# Reading a Helical Surface: Mutations in a Nanobody Against PSD13

The surface this binder covers is built mostly from target helices. It mixes acidic residues (D63, E68, E70, E99), basic ones (R4, K59, K103, K106, K110) and a less polar patch around Y62, I89, A96 and F100. The target is the PSD13 N-terminal domain-containing protein from Rhabditida, and the sequence shown may be only one domain of it. The binder is a nanobody, which meets the target mainly through its three variable loops, CDR1, CDR2 and CDR3.

Every structure and outcome here is computed; none has been tested in the laboratory, so whether any mutant really binds is unknown.

Target sequence: MSERVEAYLAKNKKAAKGDVADIWLKFEQLYARKLWHQLTQEIRSAQANPAFTASLNQKEFYDGFISEFEHRINALQLVEIALPIAKFIFEKDKEAAYEFLAKIEKTVSKDKTT

Starting binder sequence: EVQLLESGGGLVQPGGSLRLSCAASGRISDDLSMGWFRQAPGKGREFVATIKWYNGRTYYGDSVKGRFTISRDNSKNTAYLQMNSLRAEDTAVYYCAASQYFFYPYYEPEVYDYWGQGTQVTVSS

A model of the two together, with the target as the first chain:
Amino acid sequence: MSERVEAYLAKNKKAAKGDVADIWLKFEQLYARKLWHQLTQEIRSAQANPAFTASLNQKEFYDGFISEFEHRINALQLVEIALPIAKFIFEKDKEAAYEFLAKIEKTVSKDKTT
Amino acid sequence: EVQLLESGGGLVQPGGSLRLSCAASGRISDDLSMGWFRQAPGKGREFVATIKWYNGRTYYGDSVKGRFTISRDNSKNTAYLQMNSLRAEDTAVYYCAASQYFFYPYYEPEVYDYWGQGTQVTVSS
């Protein structure tokens, strides 16, 4: 189990307020139970919540959390949670957003060749 | 999760060359970056070079640009550091390191979660 992910989730849960804290708690619970489909659904829901996204460092969210379980979910699920991340990054760092999308596309394509 | 097995190193004369190898095993993802840091006695760890797994892009510390080349063998999950034109100031313990961070800076040791045991490189007459 990744100590880095546990620390990331604990940090964000501790820093969060109200409903956002409940979102992070749910992420932590689902991750610990390895309920990847449900976790993906909760992430999609959270990404539509302005209170969550307003406080979120999108690059850290990918690097500290999603990247650790992306191999556990299928290509559609990965694209669904990656596209909102790219969209938020694009407004401040277009090059990073394009590079991220290229990486996601390559990851998806690689699953089909093996 | 990722284990790094280093090889190479040793004693070489100024102007000489060495090649370091670092084989990664365990869970290998497209997010993986592999590289080297070095630490001379009494100094902190210095970024040497890194290569991103998904596209093969390379990055170098200013002190080694033009002399060192990092590469990878996709079939062996192995990174190589070719060190040419070695100087006395290159003397250090070289640590292979790996990270799964995609966005964060490759030259910061804090973003590397996996480390090799270190190998001594000594450049001396």

Residues are numbered sequentially along each chain, not by an antibody scheme. Each mutant is built on the running best and compared with it.

## 1. Y54Q

Can Y54Q, in CDR2, be regarded as beneficial for engagement of the target?

Result: No, it is predicted to be detrimental, and the starting design stays the running best. Binder Y54 hydrogen-bonds to target E99 and packs against E99 and K103, while its backbone hydrogen-bonds to K106. With Q54 the model finds no placement it trusts. A likely reason is that glutamine, though polar, has no aromatic ring to lay against these residues.

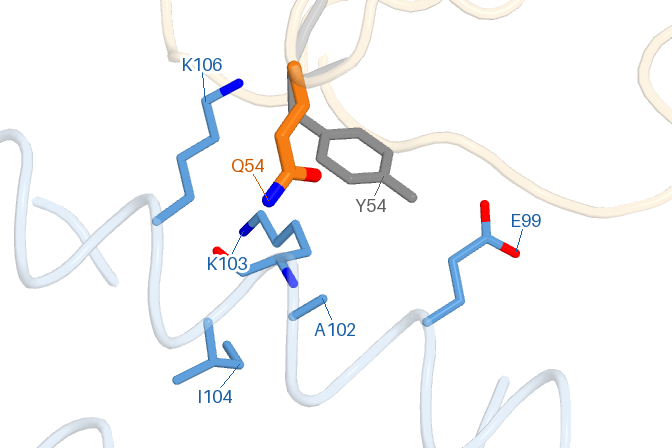
Y54Q near target residues E99, K103 and K106, with the old side chain gray, the new one orange and the target blue. Here and below, any dashes link polar atoms that lie close in one sampled model; the text follows the consensus of the predictions, so the two can differ.

## 2. Y101N/F103D/Y104G

Do these three CDR3 mutations together strengthen the binding of the binder to the target?

Result: No, binding is predicted to get weaker, and the running best is unchanged. Y101 packs on target R4 and D63, F103 sits among K59, Y62, D63, I89 and F100, and Y104 packs on E60 and D63. The mutant has no reliable pose. Three aromatic rings vanish at once, and D103 probably adds unwelcome negative charge near D63, but the shares cannot be separated.

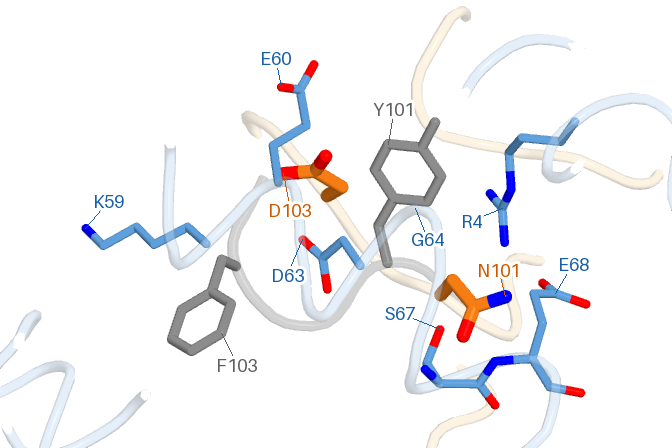
F103D and Y101N near target residues R4, K59 and D63, laid onto the earlier design's pose.

## 3. D31N

Would D31N, in CDR1, help or hurt the interaction with the target?

Result: Help, according to the prediction, and this mutant becomes the running best. D31 hydrogen-bonds to target Y62 and forms a salt bridge with K103, but its negative charge lies close to that of E70. N31 hydrogen-bonds to both Y62 and K103 without the charge. Relief from repulsion by E70 plausibly outweighs the lost salt bridge. Elsewhere, binder K52 gains a salt bridge with E99, and Y104 loses a backbone hydrogen bond to D63.

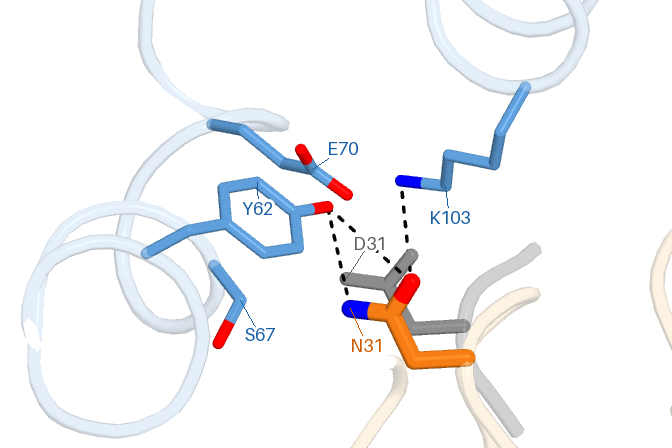
D31N near target residues Y62, E70 and K103.

## 4. F103Y

Would swapping the running best for the F103Y variant improve our hit against the target?

Result: No, a large setback is predicted, so the running best stays. F103, in CDR3, packs on target K59, Y62, D63, I89 and F100, and its backbone hydrogen-bonds to D63. Y103 leaves the model without a dependable pose. Tyrosine keeps the ring but adds a polar hydroxyl, which this spot probably does not accommodate well.

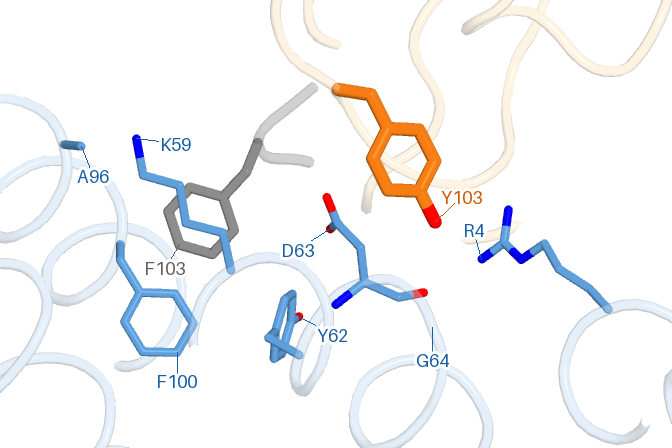
F103Y near target residues K59, Y62, D63 and F100, laid onto the earlier design's pose.

## 5. Y54F/N55I/Y101W

Could you kindly advise me whether Y54F/N55I/Y101W weakens or strengthens the grip of this binder on the target?

Result: It weakens it, by a wide margin in the prediction, and the running best is kept. In CDR2, Y54 packs on target E99 and K103 and hydrogen-bonds to the backbone of E99, while N55 only grazes E99 and K106. In CDR3, Y101 packs on R4 and D63. No trustworthy pose emerges for the mutant. Isoleucine offers nothing polar to this charged neighborhood, but the trial cannot say which mutation does the damage.

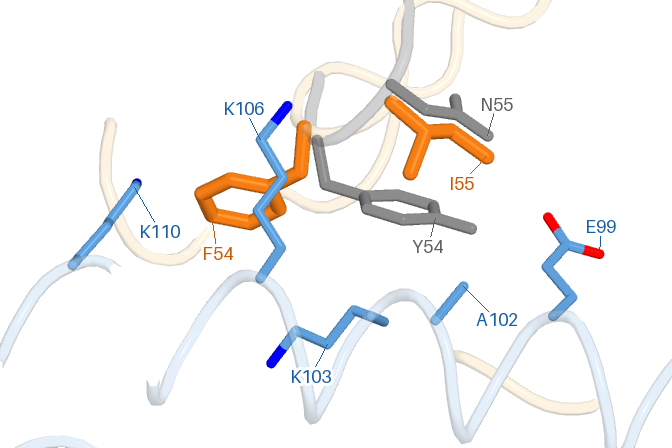
Y54F and N55I near target residues E99, K103 and K106, laid onto the earlier design's pose.

## 6. N31F/Y101V

Is N31F/Y101V deleterious to binding of the target?

Result: Yes, strongly deleterious by prediction; the running best stands. N31 hydrogen-bonds to target Y62 and K103, and Y101 packs on R4 and D63. The mutant's pose is unreliable. Phenylalanine cannot replace the side-chain hydrogen bonds of N31, and valine is smaller than tyrosine, so either change could contribute.

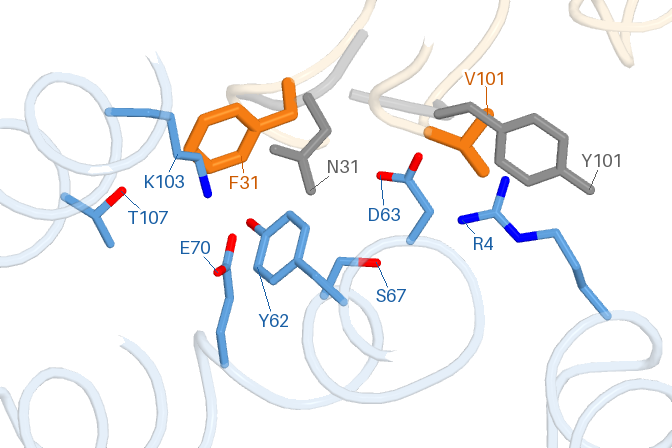
N31F and Y101V near target residues R4, Y62, D63 and K103, laid onto the earlier design's pose.

## 7. N31I

Can N31I be regarded as beneficial for engagement of the target?

Result: No, it is predicted to be detrimental, and the running best does not change. N31 hydrogen-bonds to target Y62 and K103. I31 keeps no lasting contact, and the whole binder is modelled in a different pose. This mutation stands alone, so the loss belongs to it: isoleucine's side chain cannot hydrogen-bond, which probably leaves those two partners unanswered.

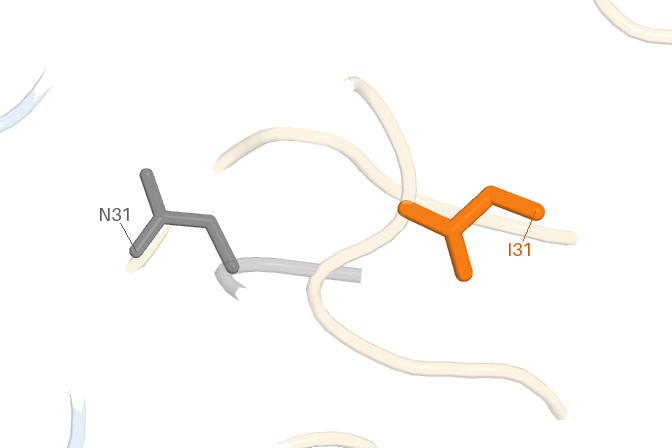
N31I, with the old binder laid onto the new pose and no target residue close enough to be drawn.

## 8. F103W/Y104E

Does F103W/Y104E strengthen the binding of the binder to the target?

Result: No, binding is predicted to get far weaker, and the running best remains. F103 packs among target K59, Y62, D63, I89 and F100, whereas Y104 only brushes E60 and D63. The mutant yields no convincing pose. Tryptophan may be too large for the place F103 fills, and E104 brings negative charge toward two acidic residues; the pair leaves their shares unresolved.

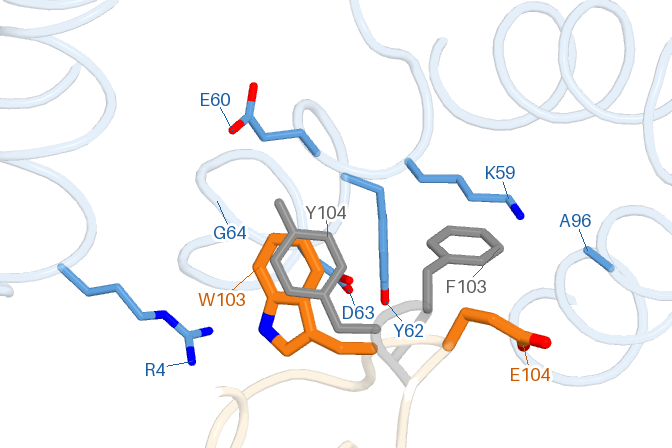
F103W and Y104E near target residues K59, E60, Y62 and D63, laid onto the earlier design's pose.

## 9. K52R/Y104H

Would K52R/Y104H help or hurt the interaction with the target?

Result: Help, the prediction says, and the double mutant becomes the running best. The contacts do not explain why. K52, in CDR2, has a salt bridge with target E99, yet R52 shows no steady contact in this model. At 104 in CDR3, a marginal touch on E60 and D63 becomes a marginal touch on D63 alone. Neither mutation can be credited separately.

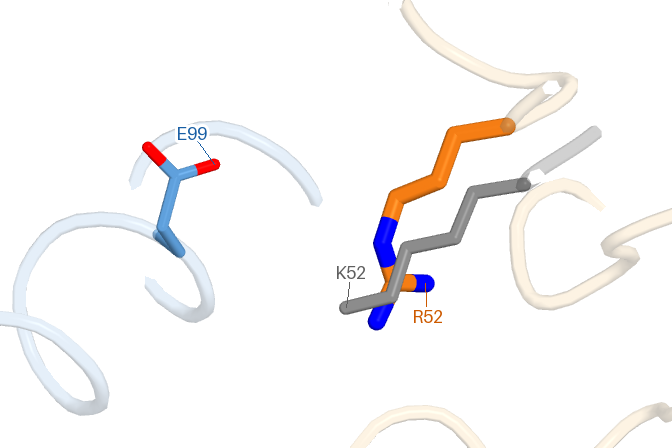
K52R near target residue E99.

## 10. R27D/F102L/F103R

Would swapping the running best for the R27D/F102L/F103R variant improve our hit against the target?

Result: No, a large setback is predicted, and the running best is retained. R27, in CDR1, forms a salt bridge with target E68. F102 packs on Y62, E99, F100 and K103, and F103 on K59, Y62, D63, I89, A96 and F100. The mutant has no confident placement. D27 would put like charge toward E68, and two aromatic rings are lost, so several causes are possible.

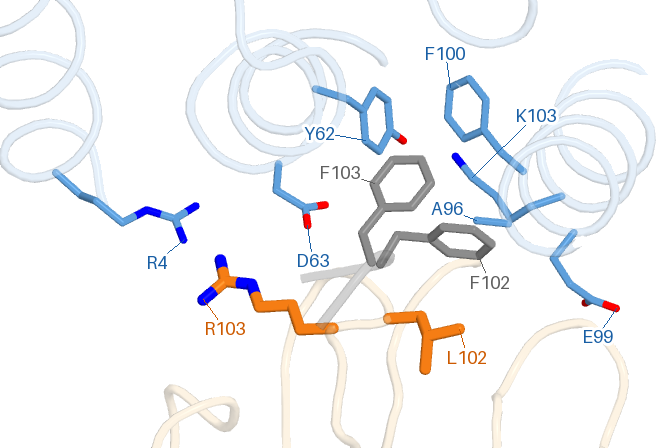
F103R and F102L near target residues Y62, D63, F100 and K103, laid onto the earlier design's pose.

## 11. Y54F/Y59N/Y101K

Could you kindly advise me whether Y54F/Y59N/Y101K weakens or strengthens the grip of this binder on the target?

Result: It strengthens it, by prediction, and the triple mutant becomes the running best. Y54 packs on target A102, K103 and K106; F54 packs on those and E99, with a backbone hydrogen bond to K106. Position 59 has no steady contact before or after. Y101 packs on R4 and D63 and hydrogen-bonds to R4, while K101 packs on D63 only, perhaps helped by opposite charge. N55 gains a hydrogen bond to E99, and D113 now packs on R4. Credit stays with the group.

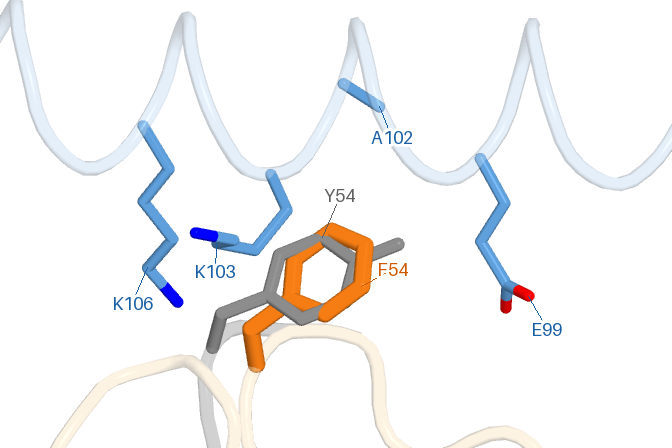
Y54F near target residues E99, A102, K103 and K106.

## 12. N31D/F54Y

Is N31D/F54Y deleterious to binding of the target?

Result: Yes, deleterious by prediction, so the running best holds. D31 regains a salt bridge with target K103 but loses the hydrogen bond there and again lies close to E70, a likely source of repulsion. Y54 hydrogen-bonds to the backbone of E99 but no longer packs on E99 or K106. R52's packing on E99 and N55's hydrogen bond to it also disappear. The two mutations are not separated.

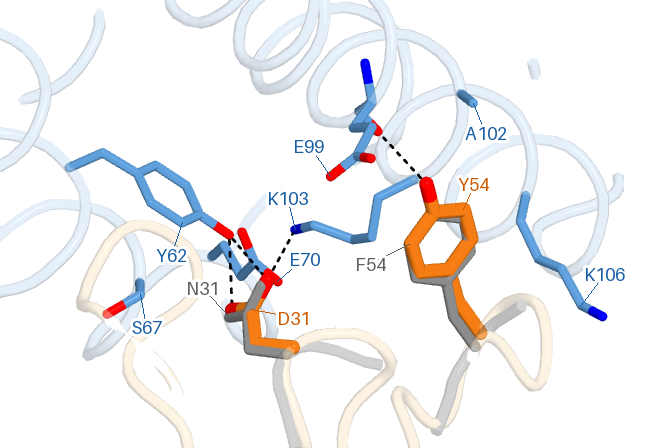
F54Y and N31D near target residues Y62, E70, E99 and K103.

## 13. N31Y/F103V

Can N31Y/F103V be regarded as beneficial for engagement of the target?

Result: No, it is predicted to be highly detrimental, and the running best stays. N31 hydrogen-bonds to target Y62 and K103 and packs on Y62; F103 packs on K59, Y62, D63, I89, A96 and F100. The model cannot place the mutant confidently. Valine is smaller than phenylalanine and has no ring, so it probably fills the F103 site poorly, though N31Y may share the blame.

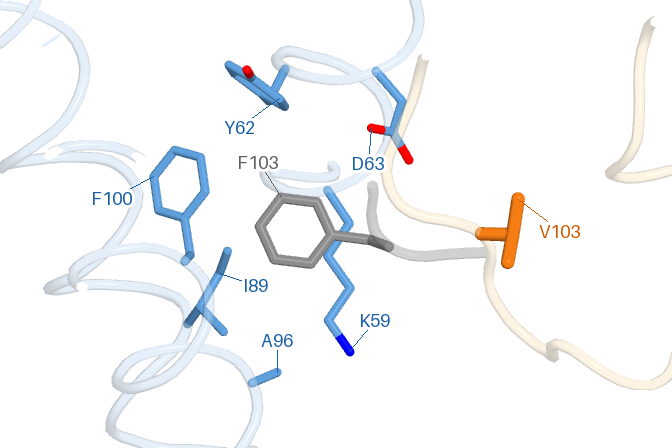
F103V near target residues K59, Y62, I89 and F100, laid onto the earlier design's pose.

## 14. K101R

Does K101R strengthen the binding of the binder to the target?

Result: No, predicted binding stays about the same, and the running best is not replaced. K101 packs on target D63. R101 instead lies near R4, a like charge, and D113 loses its packing on R4. Those changes look unfavorable, yet the outcome barely moves, so the contacts do not fully account for it.

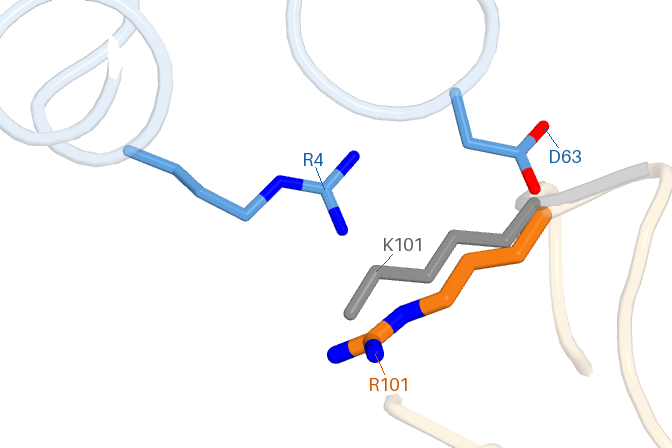
K101R near target residues R4 and D63.

## 15. F54L

Would F54L help or hurt the interaction with the target?

Result: Hurt, and badly, in the prediction; the running best is unchanged. F54 packs on target E99, A102, K103 and K106, with a backbone hydrogen bond to K106. L54 packs only on K103 and K106, and D30 stops packing on K103. Leucine is greasy but not aromatic, which suggests that the flat ring matters here, not just a nonpolar side chain.

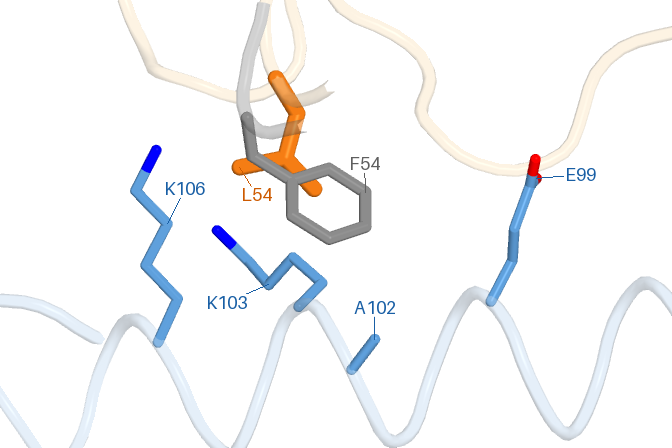
F54L near target residues E99, A102, K103 and K106.

## 16. R27W/F103R/Y114K

Would swapping the running best for the R27W/F103R/Y114K variant improve our hit against the target?

Result: No, a large setback is predicted, and the running best survives. R27 has a salt bridge with target E68, F103 packs on K59, Y62, D63, I89, A96 and F100, and Y114 has no steady contact. The mutant's pose cannot be trusted. W27 lacks the charge to pair with E68, and R103 puts a positive charge near K59; the trial does not rank these effects.

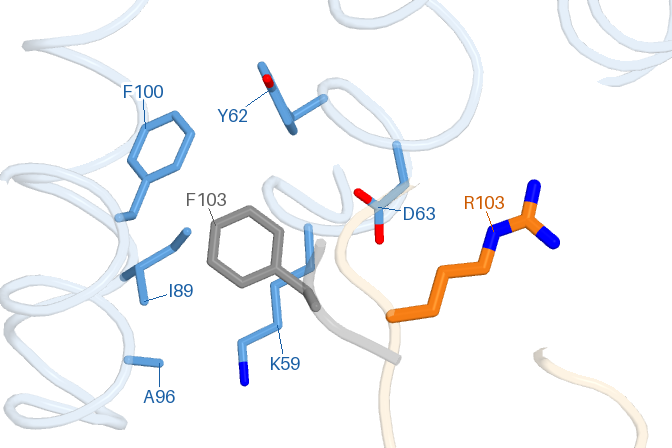
F103R near target residues K59, Y62, D63 and F100, laid onto the earlier design's pose.

## 17. R27K/R52F

Could you kindly advise me whether R27K/R52F weakens or strengthens the grip of this binder on the target?

Result: It weakens it, by prediction, and the running best is kept. R27 bridges to target E68, and R52 packs on E99 and bridges to it; neither replacement holds a steady contact. D30 loses its hydrogen bond to T107 and its packing on K103, and F54 loses packing on K106. Binder E1 gains a salt bridge with R4. F52 cannot pair with E99's charge, a probable part of the loss.

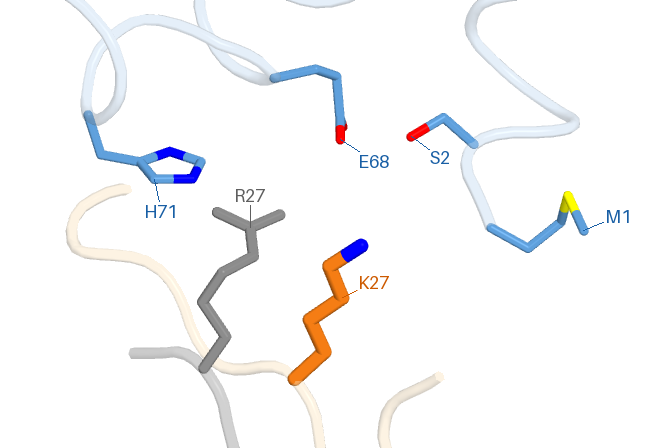
R27K near target residues M1, E68 and H71.

## 18. N31S/R52L/H104Y

Is N31S/R52L/H104Y deleterious to binding of the target?

Result: Yes, strongly deleterious by prediction, so the running best is not displaced. N31 hydrogen-bonds to target Y62 and K103, R52 bridges to E99, and H104 hardly contacts D63. The mutant has no dependable pose. Leucine carries no charge for E99, and serine is shorter than asparagine; either may matter, but they are not tested apart.

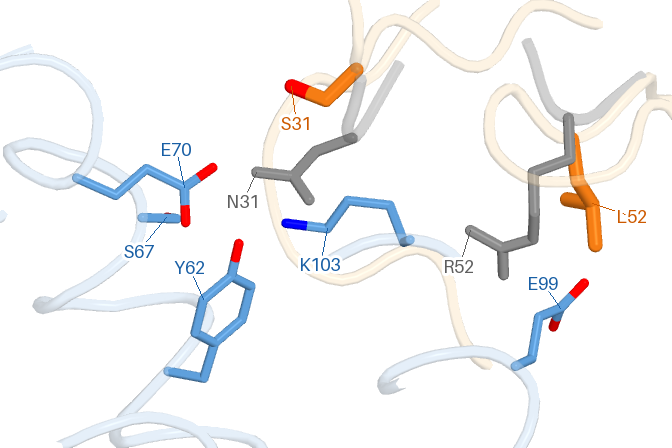
N31S and R52L near target residues Y62, E70, E99 and K103, laid onto the earlier design's pose.

## The overall best

The overall best is the mutant from trial 11, which carries D31N, K52R, Y54F, Y59N, Y101K and Y104H relative to the start. It is predicted to be far better than the starting design, with a confidently modelled interface.

Final binder sequence: EVQLLESGGGLVQPGGSLRLSCAASGRISDNLSMGWFRQAPGKGREFVATIRWFNGRTNYGDSVKGRFTISRDNSKNTAYLQMNSLRAEDTAVYYCAASQKFFHPYYEPEVYDYWGQGTQVTVSS

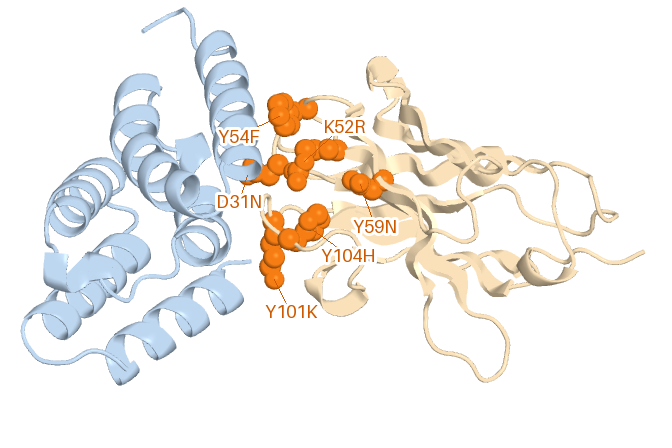
The whole final complex, with the target pale blue, the binder pale orange and the side chains that differ from the start as orange spheres.

## What this target wants from a binder

The predictions favor an aromatic, nonpolar anchor at 103, packed among target K59, Y62, D63, I89, A96 and F100. Phenylalanine is the best residue tried there: tyrosine alone costs a great deal, and every group containing another replacement also loses. F102 packs alongside, but its only replacement comes in a losing group.

Position 31 favors a small, uncharged side chain that can hydrogen-bond to Y62 and K103. Asparagine beats both aspartate, which sits near E70, and isoleucine in single-mutation tests. Position 54 favors an aromatic ring over E99, A102, K103 and K106; glutamine and leucine each fail alone. Phenylalanine looks preferable to tyrosine, but those two are compared only alongside other mutations.

Around this core, positive charge suits the acidic target residues: R27 faces E68, while R52 and R57 face E99. Replacing R27 or R52 in the final background goes badly, though always in combination. D30 and D113 supply the opposite charge, for K110 and R4. Position 101 tolerates lysine or arginine about equally.

What to avoid, then, is negative charge near E70, polar or poorly fitting replacements at 103, and loss of the ring at 54.